Design review: a minibinder for an Oceanidesulfovibrio cupin

This site on the cupin type-1 domain-containing protein from Oceanidesulfovibrio poses a mixed chemical problem: a strand edge offers backbone hydrogen bonds, but its hydrophobic flanks lie beside both acidic and basic loops. All structures and binding effects described here are computed predictions, not measurements.

Target sequence: MEHQGTRVLTCLLADDGVFPNNALLPLIVYKHVLEDVGDRAIEFARRFAERGWSDRWRDGLYPVHHYHSTAHEVWGFASGMARIQFGGPRGVFLELEAGDAVIIPAGVSHMNETNSSDLLVVGAYPDGCFPDILSPEEGDFDGNDSEDDDRIASIERIAALEVPEKDPLFGSRGLMRQLWKKAR

Starting binder: MPPAVAVVFEYDLERGDWVTLYIDGEPIASMPFEDLEEFIEKVFNNEAYRRARALLERLEELLRRRRR

Here is the predicted structure of the unmutated complex.
């Protein structure tokens, strides 16, 4: 599938019993949406901000499976490449590289398996959203029952999140707006 | 532990729009998008396939209703 001349991959990921993931909103990859620009990090950050996604960080990617229940996320790959597992330890691997962008719905677990030494990613969240971090695999072998409550509360938060008004790459008529539909 | 299920839609330069179903990280079925409705209709209902069916039907609905 192509969207405005950009090749697209989409992925729906079911709840696996540990990671909620998101069976309603697909993860969206825009392959090579930014090519041959001067500074991809600046350009991704500018495009995200213009479309209501606050640039919060520019860094590598975290090597432990985690998800956010309070915010959707977008990545812009400024340099390098990474092999990322989405959807938990039994999830799918995608290879992403400079020029790619990824829109990740709340709930979808992600983990950086391996990356090039020059990896640089711009990450952003919808304006006014502040991500939590939920990492079931970090050995949160607690003496309290917060793990189950965290998962149940997370599912509720994920379901309650609004779909952002603009696709971070293509605006109000972008593919995210076409594909991110709540159930009728 | 429920099975981990994912469905991936992508464009293949040689084959066009393509769908792959993953269960527990392994690709178990792959087909042209135009064949997806028939695939969904023929799959017998069991736990893994029932979960996969729901995701595939959702993906097909989203992509076929895409404007432009």
């Amino acid at each position: 599938m192509e969207h405005q001349g950009t090749r697209v991959l989409t992925c729906l990921l079911a709840d696996d019993g540990v990671f909620p993931n998101n069976a309603l909103l697909p993860l969206i990859v825009y392959k090579h949406v930014l090519e041959d620009v001067g500074d991809r990090a600046i350009e991704f950050a500018r495009r995200f901000a213009e479309r209501g996604w606050s640039d919060r960080w520019r860094d590598g990617l975290y090597p432990v499976h985690h998800y956010h229940s309070t915010a959707h996320e977008v990545w812009g790959f400024a340099s390098g490449m990474a092999r990322i597992q989405f959807g938990g330890p039994r999830g799918v691997f995608l290879e992403l590289e400079a020029g790619d962008a990824v829109i990740i719905p709340a709930g979808v677990s992600h983990m950086n398996e391996t990356n090039s030494s020059d990896l640089l990613v711009v990450g952003a969240y919808p304006d006014g959203c502040f991500p939590d971090i939920l990492s079931p695999e970090e050995g949160d072998f607690d003496g309290n029952d917060s793990e189950d409550d965290d998962r149940i509360a997370s599912i509720e938060r994920i379901a309650a999140l609004e779909v952002p008004e603009k696709d971070p790459l293509f605006g109000s008529r972008g593919l995210m707006r076409q594909l991110w539909k709540k159930a009728r | 532990m429920p099975p981990a299920v994912a469905v991936v839609f992508e464009y293949d330069l040689e084959r066009g729009d393509w769908v792959t179903l993953y269960i527990d990280g392994e690709p178990i079925a792959s087909m042209p998008f135009e064949d997806l409705e028939e695939f969904i209709e023929k799959v017998f209902n069991n736990e893994a396939y029932r979960r996969a069916r729901a995701l595939l039907e959702r993906l097909e609905e989203l992509l076929r209703r895409r404007r432009r």

The 68-residue binder pairs its first strand with target T10, L12 and A14 and lays its second helix alongside. Each variant is made from the template, the best design so far. Residues belong to the binder unless assigned to the target.

1. L55F and L59Q replace second-helix leucines that touch target A14 and A23, and target L12, respectively. Predicted association is strongly disfavored relative to the template. Neither replacement holds a contact, suggesting that added bulk, added polarity or both suit this patch poorly.

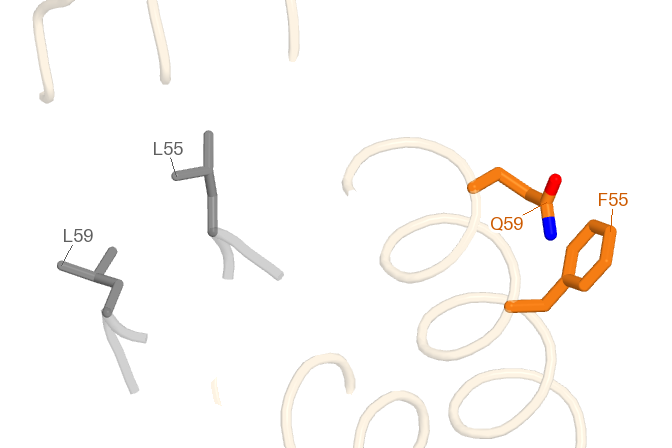
L55F and L59Q, with the old binder laid onto the new pose; old side chains are gray, new ones orange, and target residues, when near enough to draw, blue. Here and below, any dashes link polar atoms that lie close in one sampled model; some don't hold up in repeat predictions, and the text doesn't count them.

2. P2D changes a loop proline lying against target D16 and G17, while R68N changes the free terminus. Together they greatly loosen the modelled grip. No reliable pose emerges, though repulsion between D2 and target D16 is plausible.

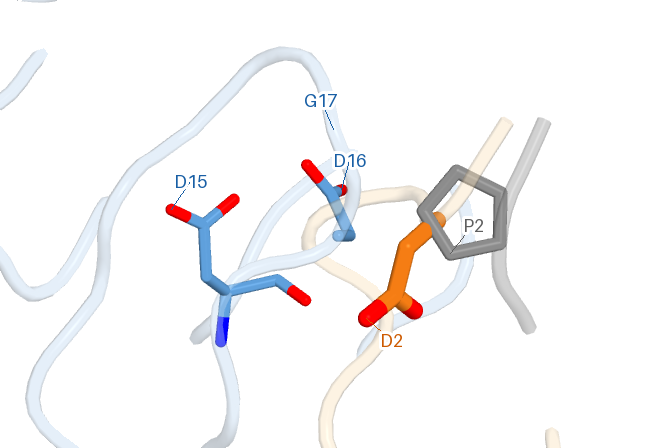
P2D laid onto the earlier pose, beside target D15, D16 and G17.

3. A4V enlarges a loop residue touching target R90, and V7I a strand residue touching target L12. Predicted affinity falls sharply. V4 reaches target D16 while P2 loses its packing there, and I7 keeps only its backbone bond. The loop may be crowded, but neither mutation is tested alone.

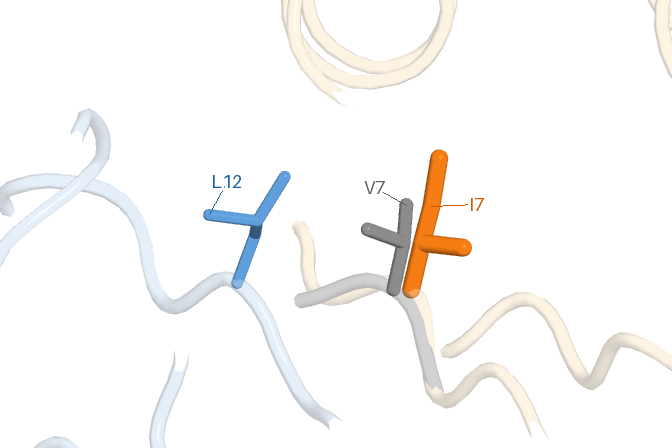
V7I beside target L12.

4. D24K reverses a loop charge paired with target R90, and R67Y changes a helix residue with no steady contact. Computed association is heavily disfavored. The pose is uncertain, but trading a salt bridge for two facing positive charges is a likely cause.

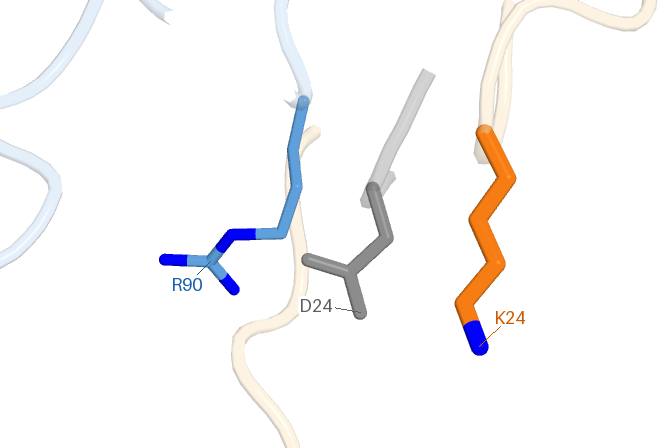
D24K laid onto the earlier pose, beside target R90.

5. V7M and V8Y alter strand residues covering target L9, C11 and L12. In the helix, L62Y replaces a contact with target P26, L179 and K181, and R65Y an unengaged residue. The predicted grip loosens greatly. The binder cannot be placed reliably, so crowding by the larger side chains remains a guess.

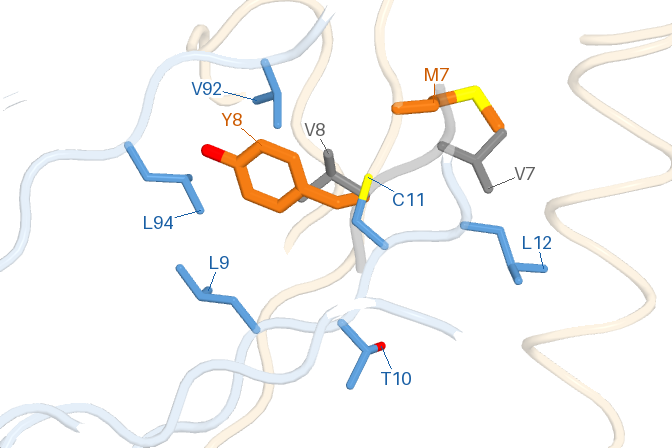
V8Y and V7M near target L9, C11, L12 and V92.

6. R51H, R58M, L62E and R66K rework the helix face that meets target D15, L24, P26 and L175, among others. Predicted affinity falls. All four positions disengage, and new strand contacts with target H3, T6 and R7 apparently cannot replace the arginines' hydrogen bonds and the leucine's packing.

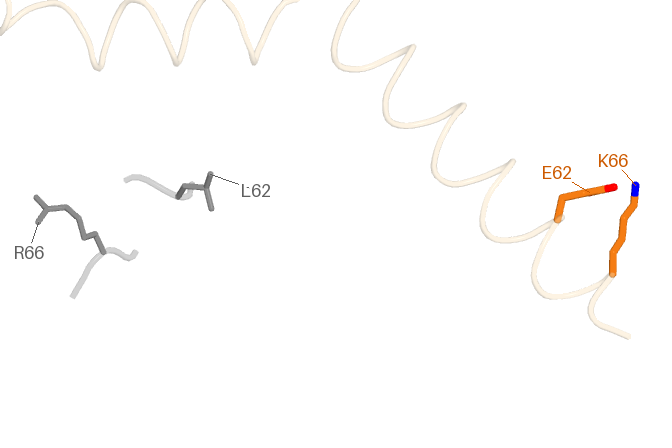
R66K and L62E, with the old binder laid onto the new pose and no target residue in range.

7. M1R alters the terminal contact with target V18, while R51Q, L59F and L62F alter helix contacts with target D15, L12 and the P26 patch. Modelled association is strongly disfavored. With no dependable pose, one can only suspect that the rings fit poorly where the leucines sit.

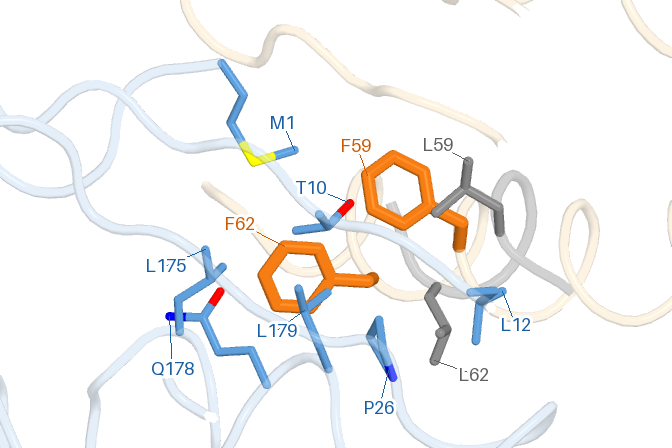
L62F and L59F laid onto the earlier pose, near target L12, P26 and L179.

8. V7A trims the strand side chain resting on target L12, and R65H changes an unengaged helix residue. The predicted grip is essentially unchanged, and the template stays. A7 retains the backbone bond, suggesting that strand pairing matters more here than side-chain packing.

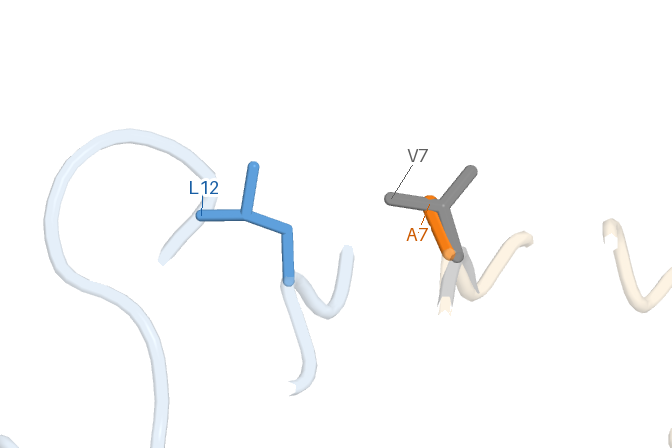
V7A beside target L12.

9. A4P, F9L and L13Y change residues in and around the first strand that touch target R90, M1 and R7, respectively; R67Q changes an unengaged one. Computed affinity drops steeply. Y13 gains contacts with target Q4, T6 and V8, but the pose shifts and P2 lets go. Proline may distort the opening loop, although its effect is not isolated.

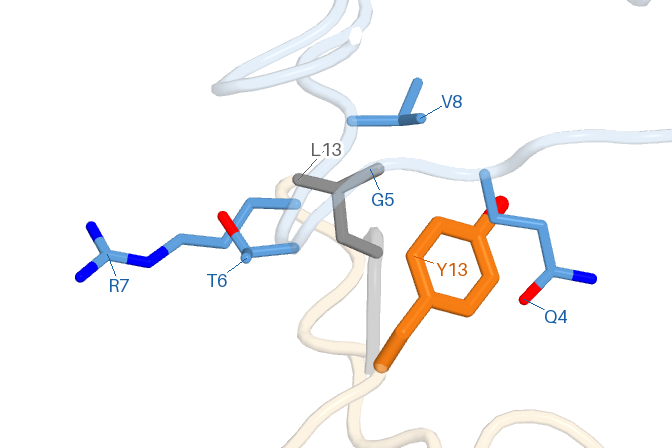
L13Y near target Q4 through V8, with the old binder laid onto the new pose.

10. P2E changes the loop contact with target D16, V5A and E10D change strand residues at target A14 and L9, and L63K changes a helix contact with target M1. Predicted association is strongly disfavored. No trustworthy pose results; an acid beside target D16 is one possible liability.

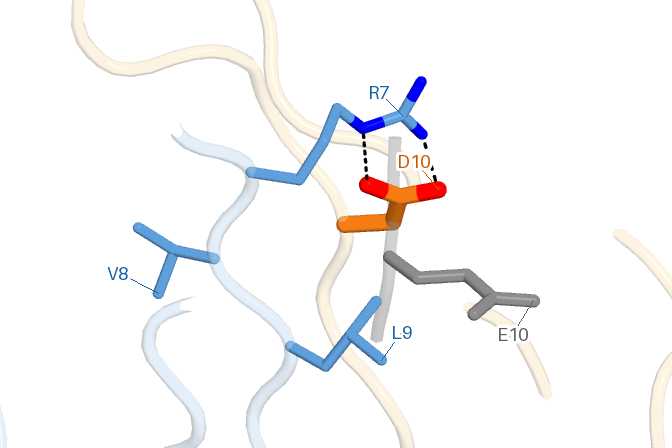
E10D near target R7, V8 and L9.

11. F9L and E10D shrink strand residues touching target M1 and L9. The modelled grip improves, and this variant becomes the template. Both contacts persist, D10 forms a salt bridge with target R7, and D17 settles against target M1. The charge pair may help, though the two mutations share the credit.

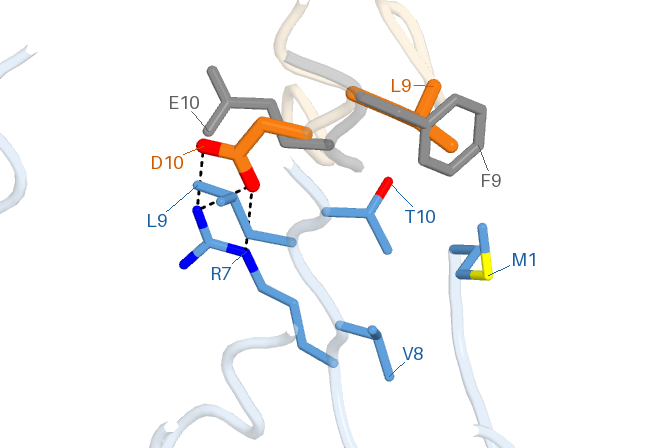
F9L and E10D near target M1, R7, L9 and T10.

12. L9I and Y11W change strand residues now touching target M1 and R7. Predicted affinity holds about steady, and the template is retained. I9 loses target M1, while W11 packs against target V8 and L9 and hydrogen-bonds to target V8 and T10. Gains and losses may cancel.

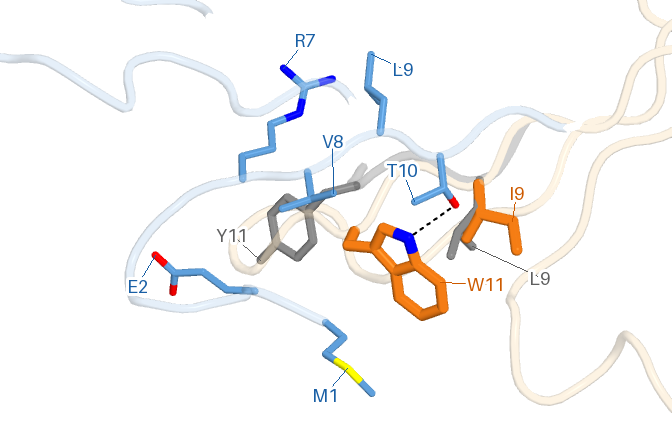
Y11W and L9I near target M1, V8, L9 and T10.

13. P2A alters the loop at target D16 and G17, L9I and D17N alter strand contacts with target M1, and Y22H alters one with target V92. Computed association is disfavored. H22 keeps its partner and Y11 gains hydrogen bonds, but A2 loses target G17, and both I9 and N17 leave target M1. These losses probably add up.

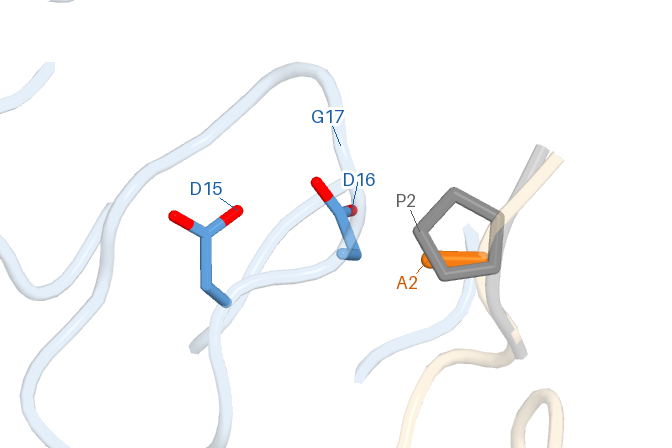
P2A beside target D15, D16 and G17.

14. A4D changes the loop alanine against target R90, and A6V the strand alanine against target L13. The predicted grip loosens. V6 adds target C11 and V92, but D4 sits near target D16, and the binder's first two residues lose packing. Charge repulsion plausibly outweighs the added hydrophobic contact.

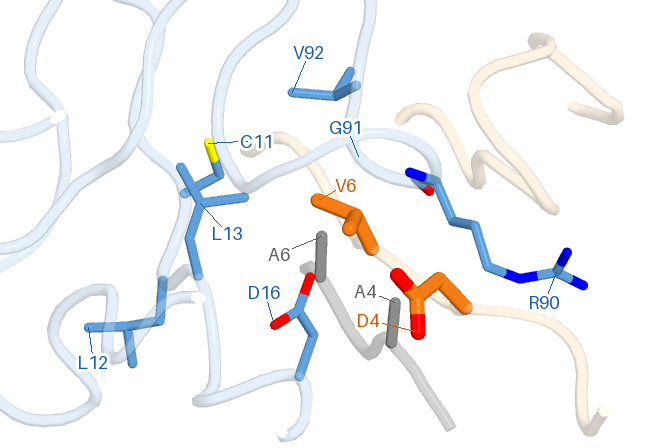
A6V and A4D near target C11, L13, D16, R90 and V92.

15. P3D replaces a loop proline that only grazes target D15, D16 and R90, and Y22H changes the ring on target V92. Modelled affinity falls sharply. Both positions keep similar contacts, yet the pose shifts and contacts with target M1 and R7 are lost elsewhere. The local contacts do not explain so large a drop.

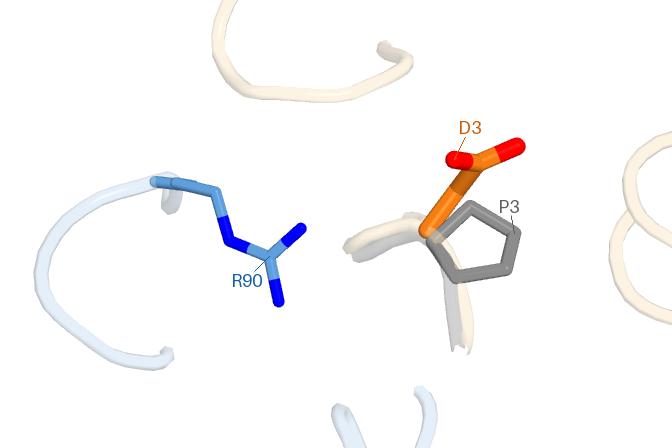
P3D beside target R90.

16. A6E puts an acid in the strand position touching target L13, and D10E lengthens the acid paired with target R7. Predicted association is heavily disfavored. The pose is unresolved, but burying E6 among hydrophobic side chains would probably be costly.

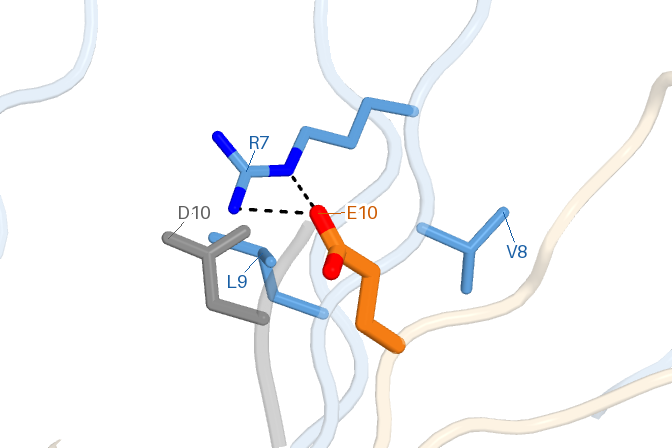
D10E near target R7, V8 and L9.

17. V7I, L9Y and D10E change strand residues meeting target L12, M1 and R7, respectively; I40L changes a first-helix residue with no steady contact. The predicted grip improves greatly, and this variant becomes the template. The mutated positions keep the same partners, while R51 bonds to the backbone of target D15 and L55 gains target L12 and A14. A few strand contacts lapse. Better seating of the helix may contribute, but no single mutation can be credited.

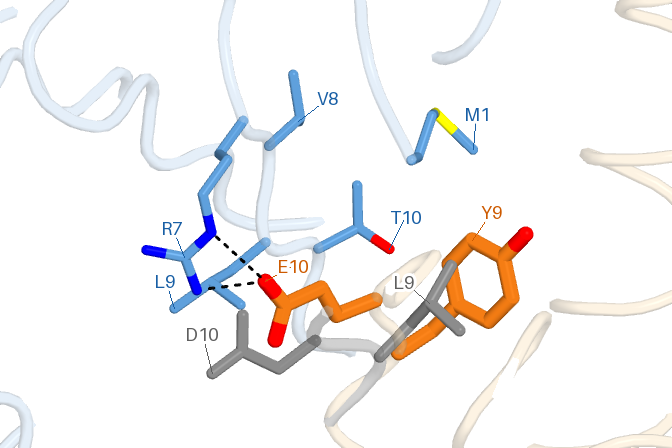
L9Y and D10E near target M1, R7, L9 and T10.

Variant 17 is the best overall and is predicted to bind far better than the start. Because position 10 returns to glutamate, its net mutations are V7I, F9Y and I40L.

Final binder: MPPAVAIVYEYDLERGDWVTLYIDGEPIASMPFEDLEEFLEKVFNNEAYRRARALLERLEELLRRRRR

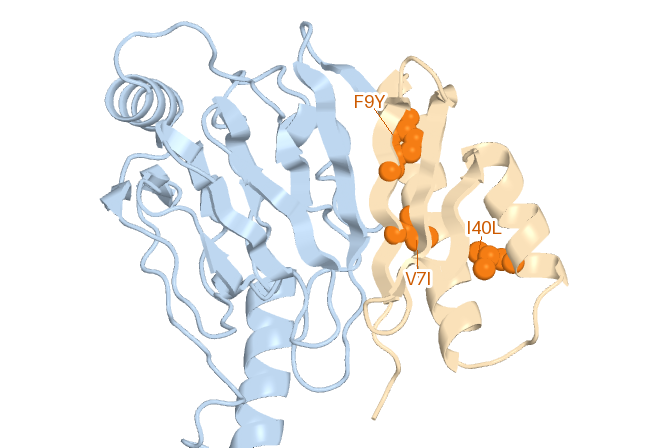
The final complex, with the target pale blue, the binder pale orange and side chains that differ from the start as orange spheres.

The predictions favor a strand whose positions 5, 7 and 9 pair with the backbone of target A14, L12 and T10. Position 7 accepts alanine, valine or isoleucine in suitable company. The favored combinations place leucine or tyrosine at 9 against target M1, and an acid of either length at 10 beside target R7. Around the strand, they retain P2 and a small neutral residue at 4, Y22 on target V92, and D24 opposite target R90. The helix contributes leucines at 55 and 62 for packing, arginines at 51 and 58 for hydrogen bonds to the target backbone, and R66 against the target helix.

The predictions argue against acids at positions 2 to 4 near target D16, an acid at 6, a positive charge at 24, and aromatic or polar replacements for the helix's interface leucines. Every variant combines mutations, so each of these preferences is an inference.